# Fitting an antibody to a site of helices and a loop

How does one antibody cover a surface that is partly greasy and partly charged? The site on this DUF982 domain-containing protein from Mesorhizobium mixes nonpolar helical side chains with acids, bases and an exposed loop. Burying hydrocarbon is generally favorable, but a buried polar group needs a partner to replace its water.

Target sequence: MNATTFSSPVFVKDGNCIVREIVSIDGAIDFLEQWPESRRDLIHETALKACYDAHDGYRPVSVVRKAFISFAKRACILEDPTSVVPWIAPSKSGSGTVGV

Starting antibody Fv: VH: EVQLQQSGAEIVRSGASVKLSCAASGFTFGLYDMHWVKQRPEQGLEWIGWIIPLFGITAYAPKFQGKATMTADTSSNTAYLQLSRLTSEDTAVYFCNGYLLKRGRGPLDYWGQGTTLTVSS VL: DVLMTQTPLSLPVSLGDQASISCRSSQSVLSSNGINFLEWYLQKPGQSPKLLIYKASNRYSGVPDRFSGSGSGTDFTLKISRVEAEDLGVYYCFQKRHSPYTFGGGTKLEIK

Predicted starting complex, target first:
């Protein structure tokens, strides 16, 4: 495992039908830099700063993972890996969430 | 004006706990790393840890793991240091420090005035 | 833990002299991006520490240009070109590359 790789992936919603797997500092930066400008706030700024600090060698990757999870929770996009619907019904897998 | 105002001097019995405070004004508290530093005359300066106030994420020096607990309240812009099971080794001045490093710019570095803790037997 | 060794422990000077303080770390504080996470602080009696130098060589805002920092990796130097009375106190180096962050033992700058 290199110095920029998370100890385990973080899964986040990206639109209605997509769950993204974020595995590294660079992946977290890419996600945060693409975050809608209208939704950028202190929580987004703090998470992005943690990522840049780690990219510059100032901060451990484990802290970045925690910060990104905190951002994802506050943005209501964090996915629990155990909540992923198994491939049983193709129409369900198209949304990223299971409707009732 | 930027200030870090620490709570007043404390005299506390051995075995008890104490909670020291560090109130920030004049800056956006949530962006700063908040550090705590212990100073004993014979020991110089010792770094206790830091907290990211907005997320509650902490790092501690190993010798303070289990001794110190850092928390922060972003609604009151206040950082806290709780010290447990106090002994004479805990008698010291405790400083808080707010530190923000921006890419392409120099840091912002602010210190509280220090709080003197005396642990009586 | 990274051990930070300062020399000398006490540095008596006359006002107007040049002063030089050494700090050595037991591990490199140079990051893969070429940043030395090394700071210098001055603490006067009864005061909190004040940042002088960050990233080994950059003066903090408001710090007079008679202060300069140099060095990389494990060997660092703080120089004061012309010591003034307000410069007296204890100087600390501080590394922020490796957790736990550690201070040097201090160097007391005092009048001869």
């Amino acid at each position: 495992m290199n110095a920029t790789t998370f100890s385990s992936p973080v899964f986040v919603k990206d639109g209605n039908c997509i769950v993204r797997e974020i595995v590294s500092i660079d992946g977290a930066i890419d996600f945060l830099e693409q975050w809608p400008e209208s939704r950028r706030d202190l929580i987004h700024e703090t998470a992005l700063k943690a990522c840049y600090d780690a990219h510059d060698g100032y901060r451990p990757v484990s802290v970045v993972r925690k910060a990104f999870i905190s951002f994802a929770k506050r943005a209501c996009i964090l996915e629990d890996p155990t909540s992923v619907v198994p491939w049983i019904a193709p129409s369900k897998s198209g949304s990223g969430t299971v409707g009732v | 004006e930027v200030q870090l105002q620490q709570s007043g001097a404390e005299i506390v019995r051995s075995g008890a706990s104490v909670k020291l405070s560090c109130a920030a004004s004049g800056f956006t508290f949530g962006l700063y790393d908040m550090h705590w530093v212990k100073q004993r005359p014979e020991q110089g300066l010792e770094w206790i840890g830091w907290i990211i106030p907005l997320f509650g994420i902490t790092a501690y020096a190993p010798k303070f793991q289990g001794k110190a607990t850092m928390t922060a309240d972003t609604s009151s812009n206040t950082a806290y240091l709780q010290l447990s099971r106090l002994t004479s080794e805990d008698t010291a001045v405790y400083f808080c420090n707010g530190y923000l490093l921006k890419r392409g710019r120099g840091p912002l570095d602010y210190w509280g005035q220090g709080t003197t803790l005396t642990v009586s037997s | 833990d990274v051990l930070m060794t300062q020399t000398p422990l006490s540095l008596p000077v006359s006002l107007g002299d040049q002063a030089s303080i050494s700090c050595r770390s037991s591990q490199s504080v140079l990051s893969s991006n070429g940043i030395n996470f090394l700071e210098w602080y001055l603490q006067k009696p009864g005061q909190s520490p004040k940042l002088l130098i960050y990233k080994a060589s950059n003066r903090y805002s408001g710090v007079p240009d008679r202060f300069s920092g140099s060095g990389s990796g494990t060997d660092f130097t703080l120089k004061i070109s012309r010591v003034e009375a307000e410069d007296l106190g204890v100087y600390y180096c501080f590394q922020k590359r490796h957790s736990p962050y550690t201070f040097g033992g201090g160097t007391k700058l005092e009048i001869k």

Every structure and every effect described here is computed rather than measured. Numbering is sequential along each chain; antibody residues carry VH or VL, and unprefixed residues belong to the target.

Initially, CDR-H2 lies against the helices, VH Asp33 pairs with Arg59, VH Arg103 pairs with Asp56, and VL meets the stretch from His55 to Tyr58. Each design is built on, and compared with, the best so far, called the baseline.

## 1. VH I57Y and VH R103L

Checked in silico, VH I57Y with VH R103L looks like a large downgrade. In the baseline, VH Ile57 rests against Lys66 and Ala67, while VH Arg103 touches Tyr52 and forms a salt bridge with Asp56. Leucine cannot supply that charge, a possible cause, but the variant has no reliable pose to inspect. Neither edit is kept.

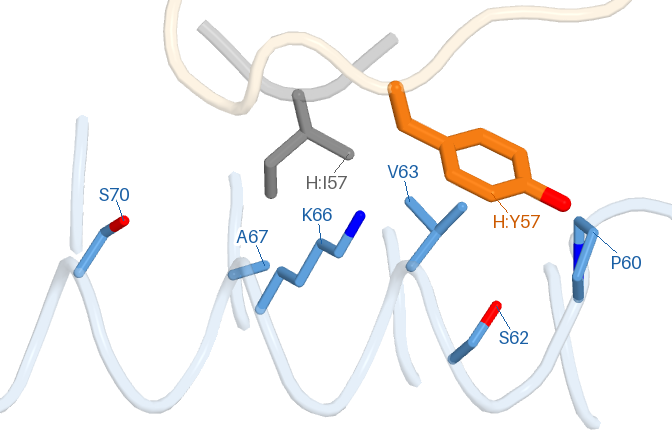
VH I57Y near target Val63, Lys66 and Ala67, with the old side chain gray, the new one orange and target residues blue. Only one of the repeated predictions is pictured each time, with dashes for its possible hydrogen bonds; the text counts only contacts that most of the models share.

## 2. VH G106P and VH D109S

As I read the prediction, VH G106P with VH D109S is a gain for binding. Neither CDR-H3 position steadily contacts the target, before or after. Elsewhere, VH Lys102 gains a salt bridge to Glu45 and VH Arg103 a hydrogen bond to His55, suggesting that the pair reshapes the loop. This becomes the baseline.

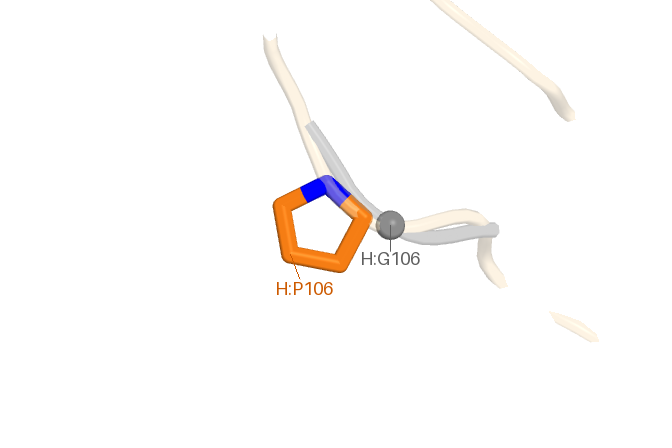
VH G106P, with no target residue close enough to draw.

## 3. VL N33Q and VL K96S

Following VL N33Q and VL K96S, the target is expected to be bound better. VL Gln33 lies against His55 and Asp56, replacing asparagine's hydrogen bond to the His55 backbone. VL Ser96 meets Tyr58, where lysine no longer had a steady contact.

The two bonds gained in design 2 disappear, but the VH Leu101 backbone now hydrogen-bonds to Lys49, and VL Tyr101 to the Tyr58 backbone. The interface seems to resettle, and both edits carry forward.

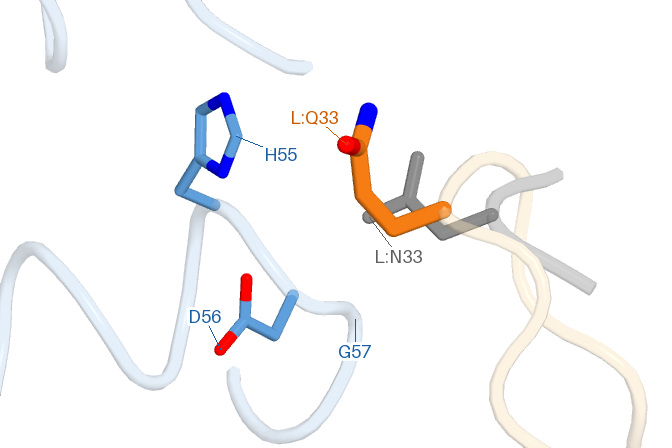
VL N33Q beside target His55, Asp56 and Gly57.

## 4. VH L100E and VL F37K

Applied to this binder, VH L100E with VL F37K is predicted to be highly detrimental. VH Glu100 touches Lys49 as leucine did. VL Phe37 covers Asp56, Gly57 and Tyr58, whereas lysine keeps only Tyr58, adding a hydrogen bond to its backbone. VL Ser31 also loses its bond to the Asp56 backbone. Poorer coverage of the target loop may contribute, and the baseline stays.

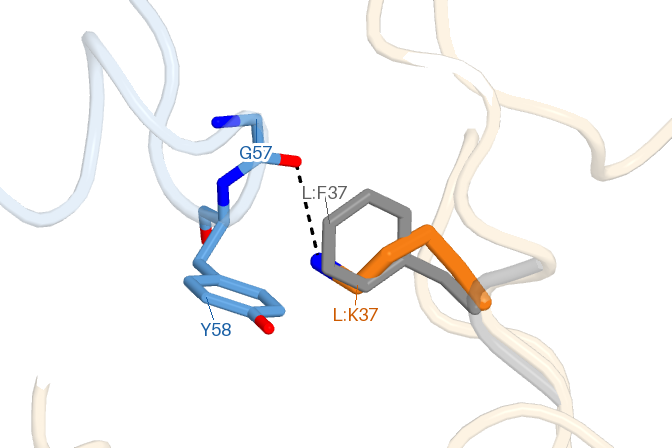
VL F37K near target Gly57 and Tyr58, with the old binder laid onto the new pose.

## 5. VH R103Y and VL Y101L

For VH R103Y with VL Y101L, the model expects binding to fall. VH Tyr103 only grazes Asp56, giving up the salt bridge and the Tyr52 contact. VL Leu101 loses tyrosine's packing and hydrogen bond with Tyr58. Either loss could be responsible, and both edits are dropped.

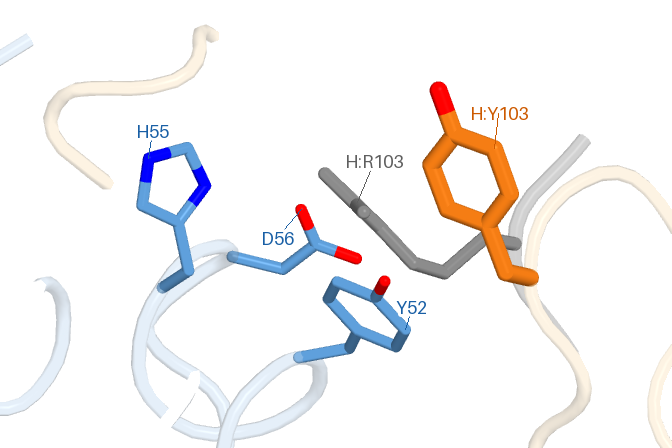
VH R103Y beside target Tyr52, His55 and Asp56.

## 6. VH H35R and VH R105G

For VH H35R with VH R105G, the computed call is improved binding. In CDR-H1, VH His35 scarcely reaches Tyr58, but the longer arginine hydrogen-bonds to it, as VH Asp33 now does too. VH position 105 makes no steady contact either way. The new bonds may outweigh the loss of the VL Tyr101 hydrogen bond and of VH Leu31 packing against Leu42. Both edits enter the baseline.

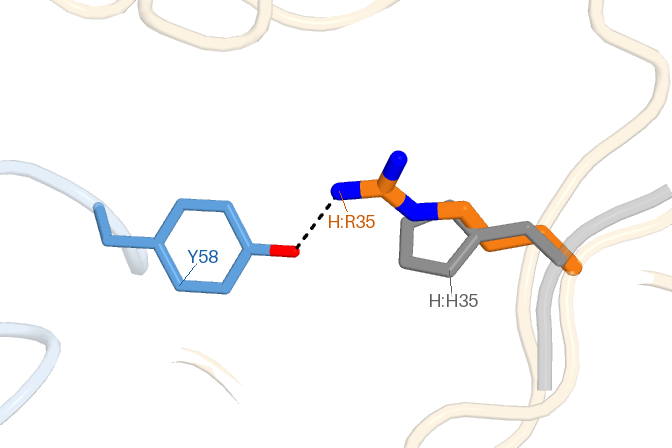
VH H35R beside target Tyr58.

## 7. VH D33K and VH Y99R

Tested computationally, VH D33K with VH Y99R looks like a severe downgrade. VH Asp33 normally bonds to Tyr58 and pairs with Arg59, while VH Tyr99 leans on Tyr58. The variant cannot be placed with confidence, so repulsion from Arg59 is only an inference. The baseline stands.

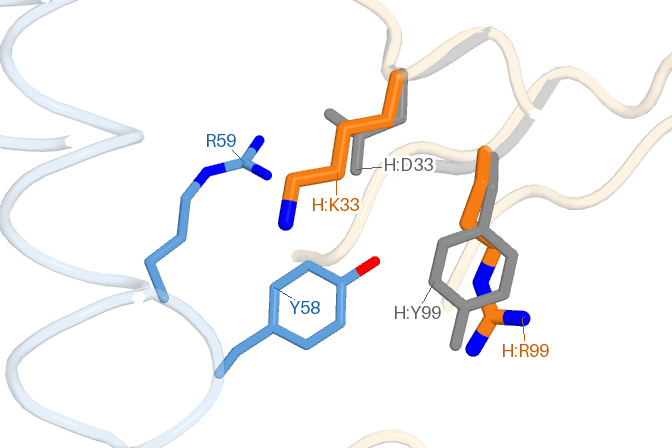
VH D33K and VH Y99R near target Tyr58 and Arg59, with the variant laid onto the earlier design's pose.

## 8. VH L101D and VL S31G

The way I see it, VH L101D with VL S31G is a large loss for predicted binding. VH Asp101 keeps leucine's contact with Tyr58 and adds a hydrogen bond there, but loses the backbone bond to Lys49 and sits near Asp53, which probably repels it. VL Gly31 lacks serine's bond to the Asp56 backbone. Neither edit is retained.

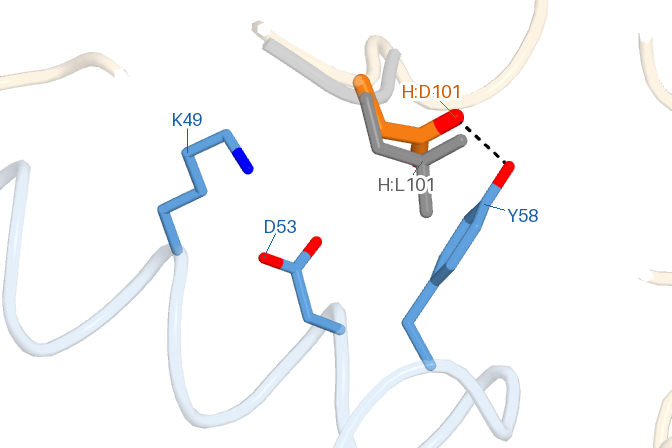
VH L101D among target Lys49, Asp53 and Tyr58.

## 9. VH F55W and VH L101I

After VH F55W and VH L101I, the target is predicted to be bound far worse. In CDR-H2, VH Phe55 nestles among Ile43, Thr46, Ala47, Ala67 and Ser70; VH Leu101 engages Lys49 and Tyr58. Tryptophan may be too bulky, or isoleucine's branching may disturb CDR-H3, but no dependable pose emerges to decide. The baseline is unchanged.

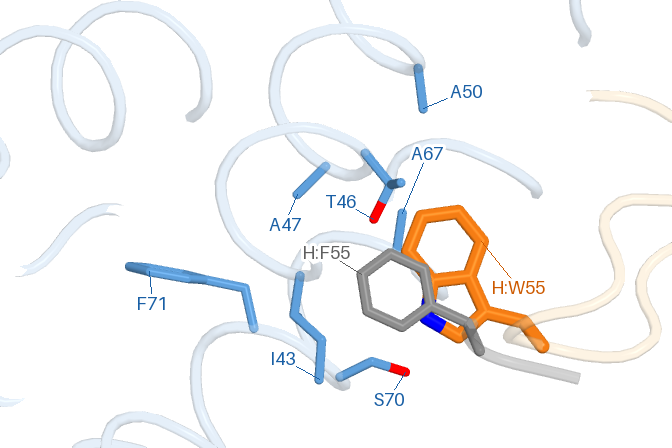
VH F55W near target Ile43, Thr46, Ala47, Ala67 and Ser70.

## 10. VH R35W and VL R97Y

In this binder, VH R35W with VL R97Y is predicted to harm binding. VH Trp35 merely brushes Tyr58, which loses its hydrogen bonds from both VH Arg35 and VH Asp33. VL Tyr97 still touches Gly57 but lacks arginine's bond to its backbone. The rings appear to be poor substitutes for these polar contacts and are discarded.

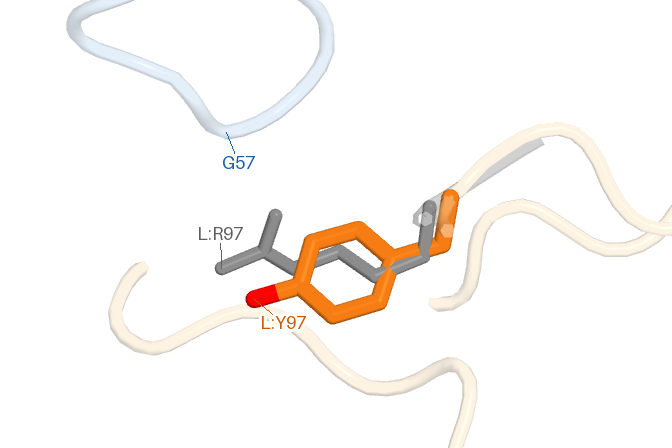
VL R97Y beside target Gly57.

## 11. VH G30L and VL S31K

With VH G30L and VL S31K, the model expects binding to fall sharply. VH Leu30 settles against Leu42, which glycine hardly reached, but VH Thr28 loses that contact. VL Lys31 gives up the bond to the Asp56 backbone and only skims Gly57. Both VH hydrogen bonds to Tyr58 also vanish, suggesting a wider shift. The baseline remains.

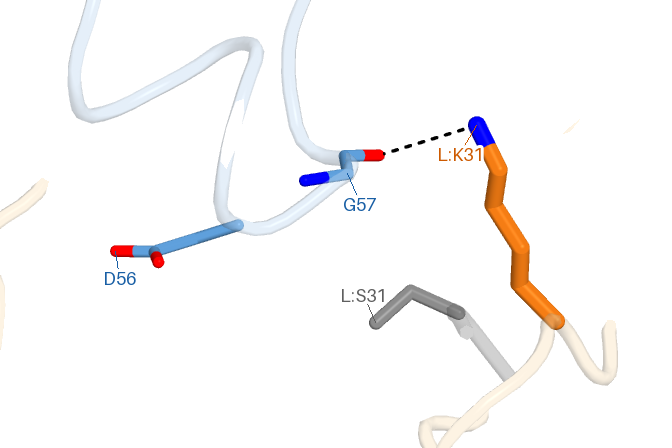
VL S31K beside target Asp56 and Gly57.

## 12. VH L31M and VH F55I

The computed call on VH L31M with VH F55I is essentially unchanged binding. VH Met31 keeps leucine's contacts with Glu45, Thr46 and Lys49 and adds Leu42. VH Ile55 retains all of phenylalanine's partners except Ala47, though some packing is lost elsewhere. A smaller nonpolar side chain seems tolerable here, at least alongside the methionine. The pair is not adopted.

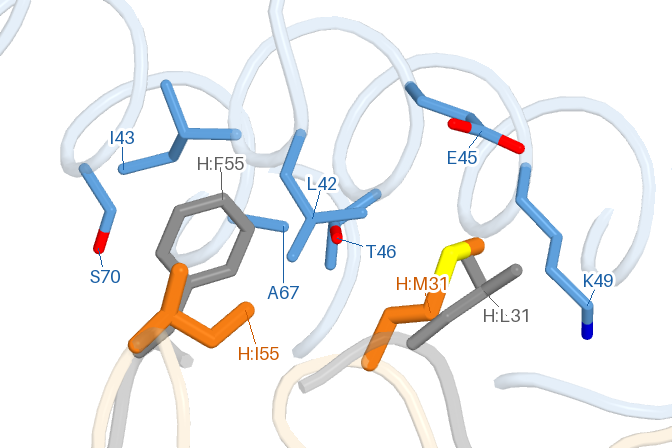
VH F55I and VH L31M near target Leu42, Ile43, Thr46, Lys49 and Ala67.

## 13. VH L54F and VL F37H

Checked in silico, VH L54F with VL F37H looks like a major downgrade. VH Phe54 keeps Leu42 and the backbone bond to Arg74 but loses Ile43 and Thr46. VL His37 holds Gly57 and Tyr58 but loses Asp56, and several VH contacts with Tyr58 disappear. Either ring may fit poorly, and neither is kept.

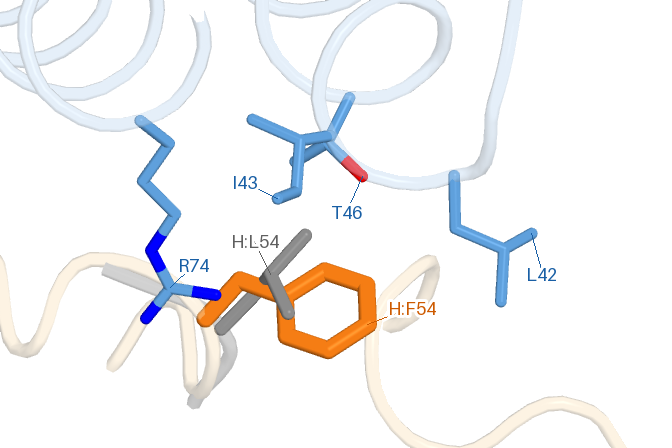
VH L54F near target Leu42, Ile43, Thr46 and Arg74.

## 14. VH F55Y and VL F37N

I read VH F55Y with VL F37N as a heavy loss for modelled binding. The edits add a hydroxyl at the largely nonpolar patch around Ile43 and Ala67 and remove the ring covering Asp56 to Tyr58. Either could be costly, but the variant's placement is too uncertain to tell. The baseline stays.

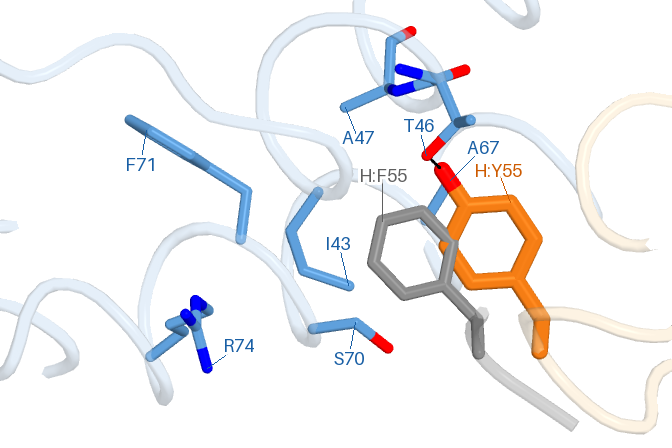
VH F55Y near target Ile43, Ala47, Ala67, Ser70 and Phe71.

## 15. VH L54A and VL F37W

Following VH L54A and VL F37W, the target is expected to be bound less well. The short VH Ala54 keeps Leu42 and Thr46 but loses Ile43 and the bond to Arg74. VL Trp37 preserves phenylalanine's contacts and adds a bond to the Asp56 backbone, yet VH Arg103 loses its salt bridge. The losses apparently dominate, and the pair is dropped.

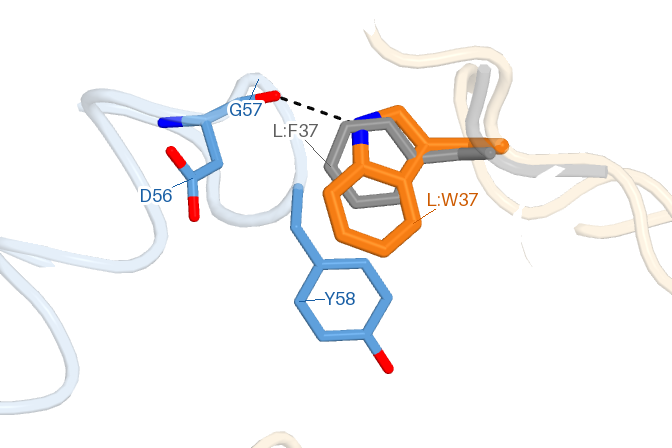
VL F37W beside target Asp56, Gly57 and Tyr58.

## 16. VH R35I and VH R103L

Applied to the baseline, VH R35I with VH R103L is predicted to be very detrimental to binding. VH Ile35 loses the hydrogen bond to Tyr58, while VH Leu103 leaves Tyr52 and only brushes Asp56. These shorter hydrocarbons presumably cannot replace arginine's reach and polar bonds. Neither carries forward.

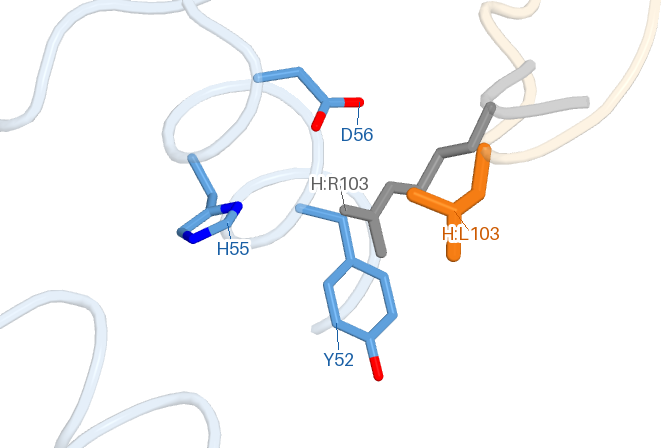
VH R103L beside target Tyr52, His55 and Asp56.

## What this target wants

The overall best is design 6, predicted to bind far better than the start. It carries VH H35R, R105G, G106P and D109S, with VL N33Q and K96S.

Final sequence: VH: EVQLQQSGAEIVRSGASVKLSCAASGFTFGLYDMRWVKQRPEQGLEWIGWIIPLFGITAYAPKFQGKATMTADTSSNTAYLQLSRLTSEDTAVYFCNGYLLKRGGPPLSYWGQGTTLTVSS VL: DVLMTQTPLSLPVSLGDQASISCRSSQSVLSSQGINFLEWYLQKPGQSPKLLIYKASNRYSGVPDRFSGSGSGTDFTLKISRVEAEDLGVYYCFQSRHSPYTFGGGTKLEIK

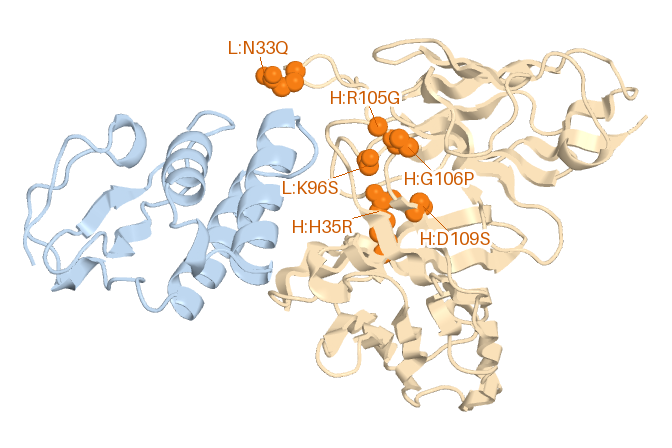
The final complex, with the target pale blue, the binder pale orange and side chains that differ from the start as orange spheres.

On the helices, the predictions favor moderately sized nonpolar side chains: VH Leu54 against Leu42, Ile43 and Thr46, and VH Phe55, or perhaps isoleucine, between Ile43 and Ala67.

Around the target loop, they favor matched polar partners. VH Asp33 pairs with Arg59 and joins VH Arg35 in bonding to Tyr58, while VH Arg103 pairs with Asp56. VL Ser31 and VL Arg97 bond to the target backbone, and VL Phe37 and VH Leu101 pack around Tyr58. CDR-H3 positions without direct contacts can matter too.

The predictions disfavor placing like charges near Asp53 or Arg59, replacing the bonding arginines, enlarging VH positions 54 and 55, and putting polar side chains at VL position 37. Because every edit comes in a pair, each of these single-position preferences remains an inference.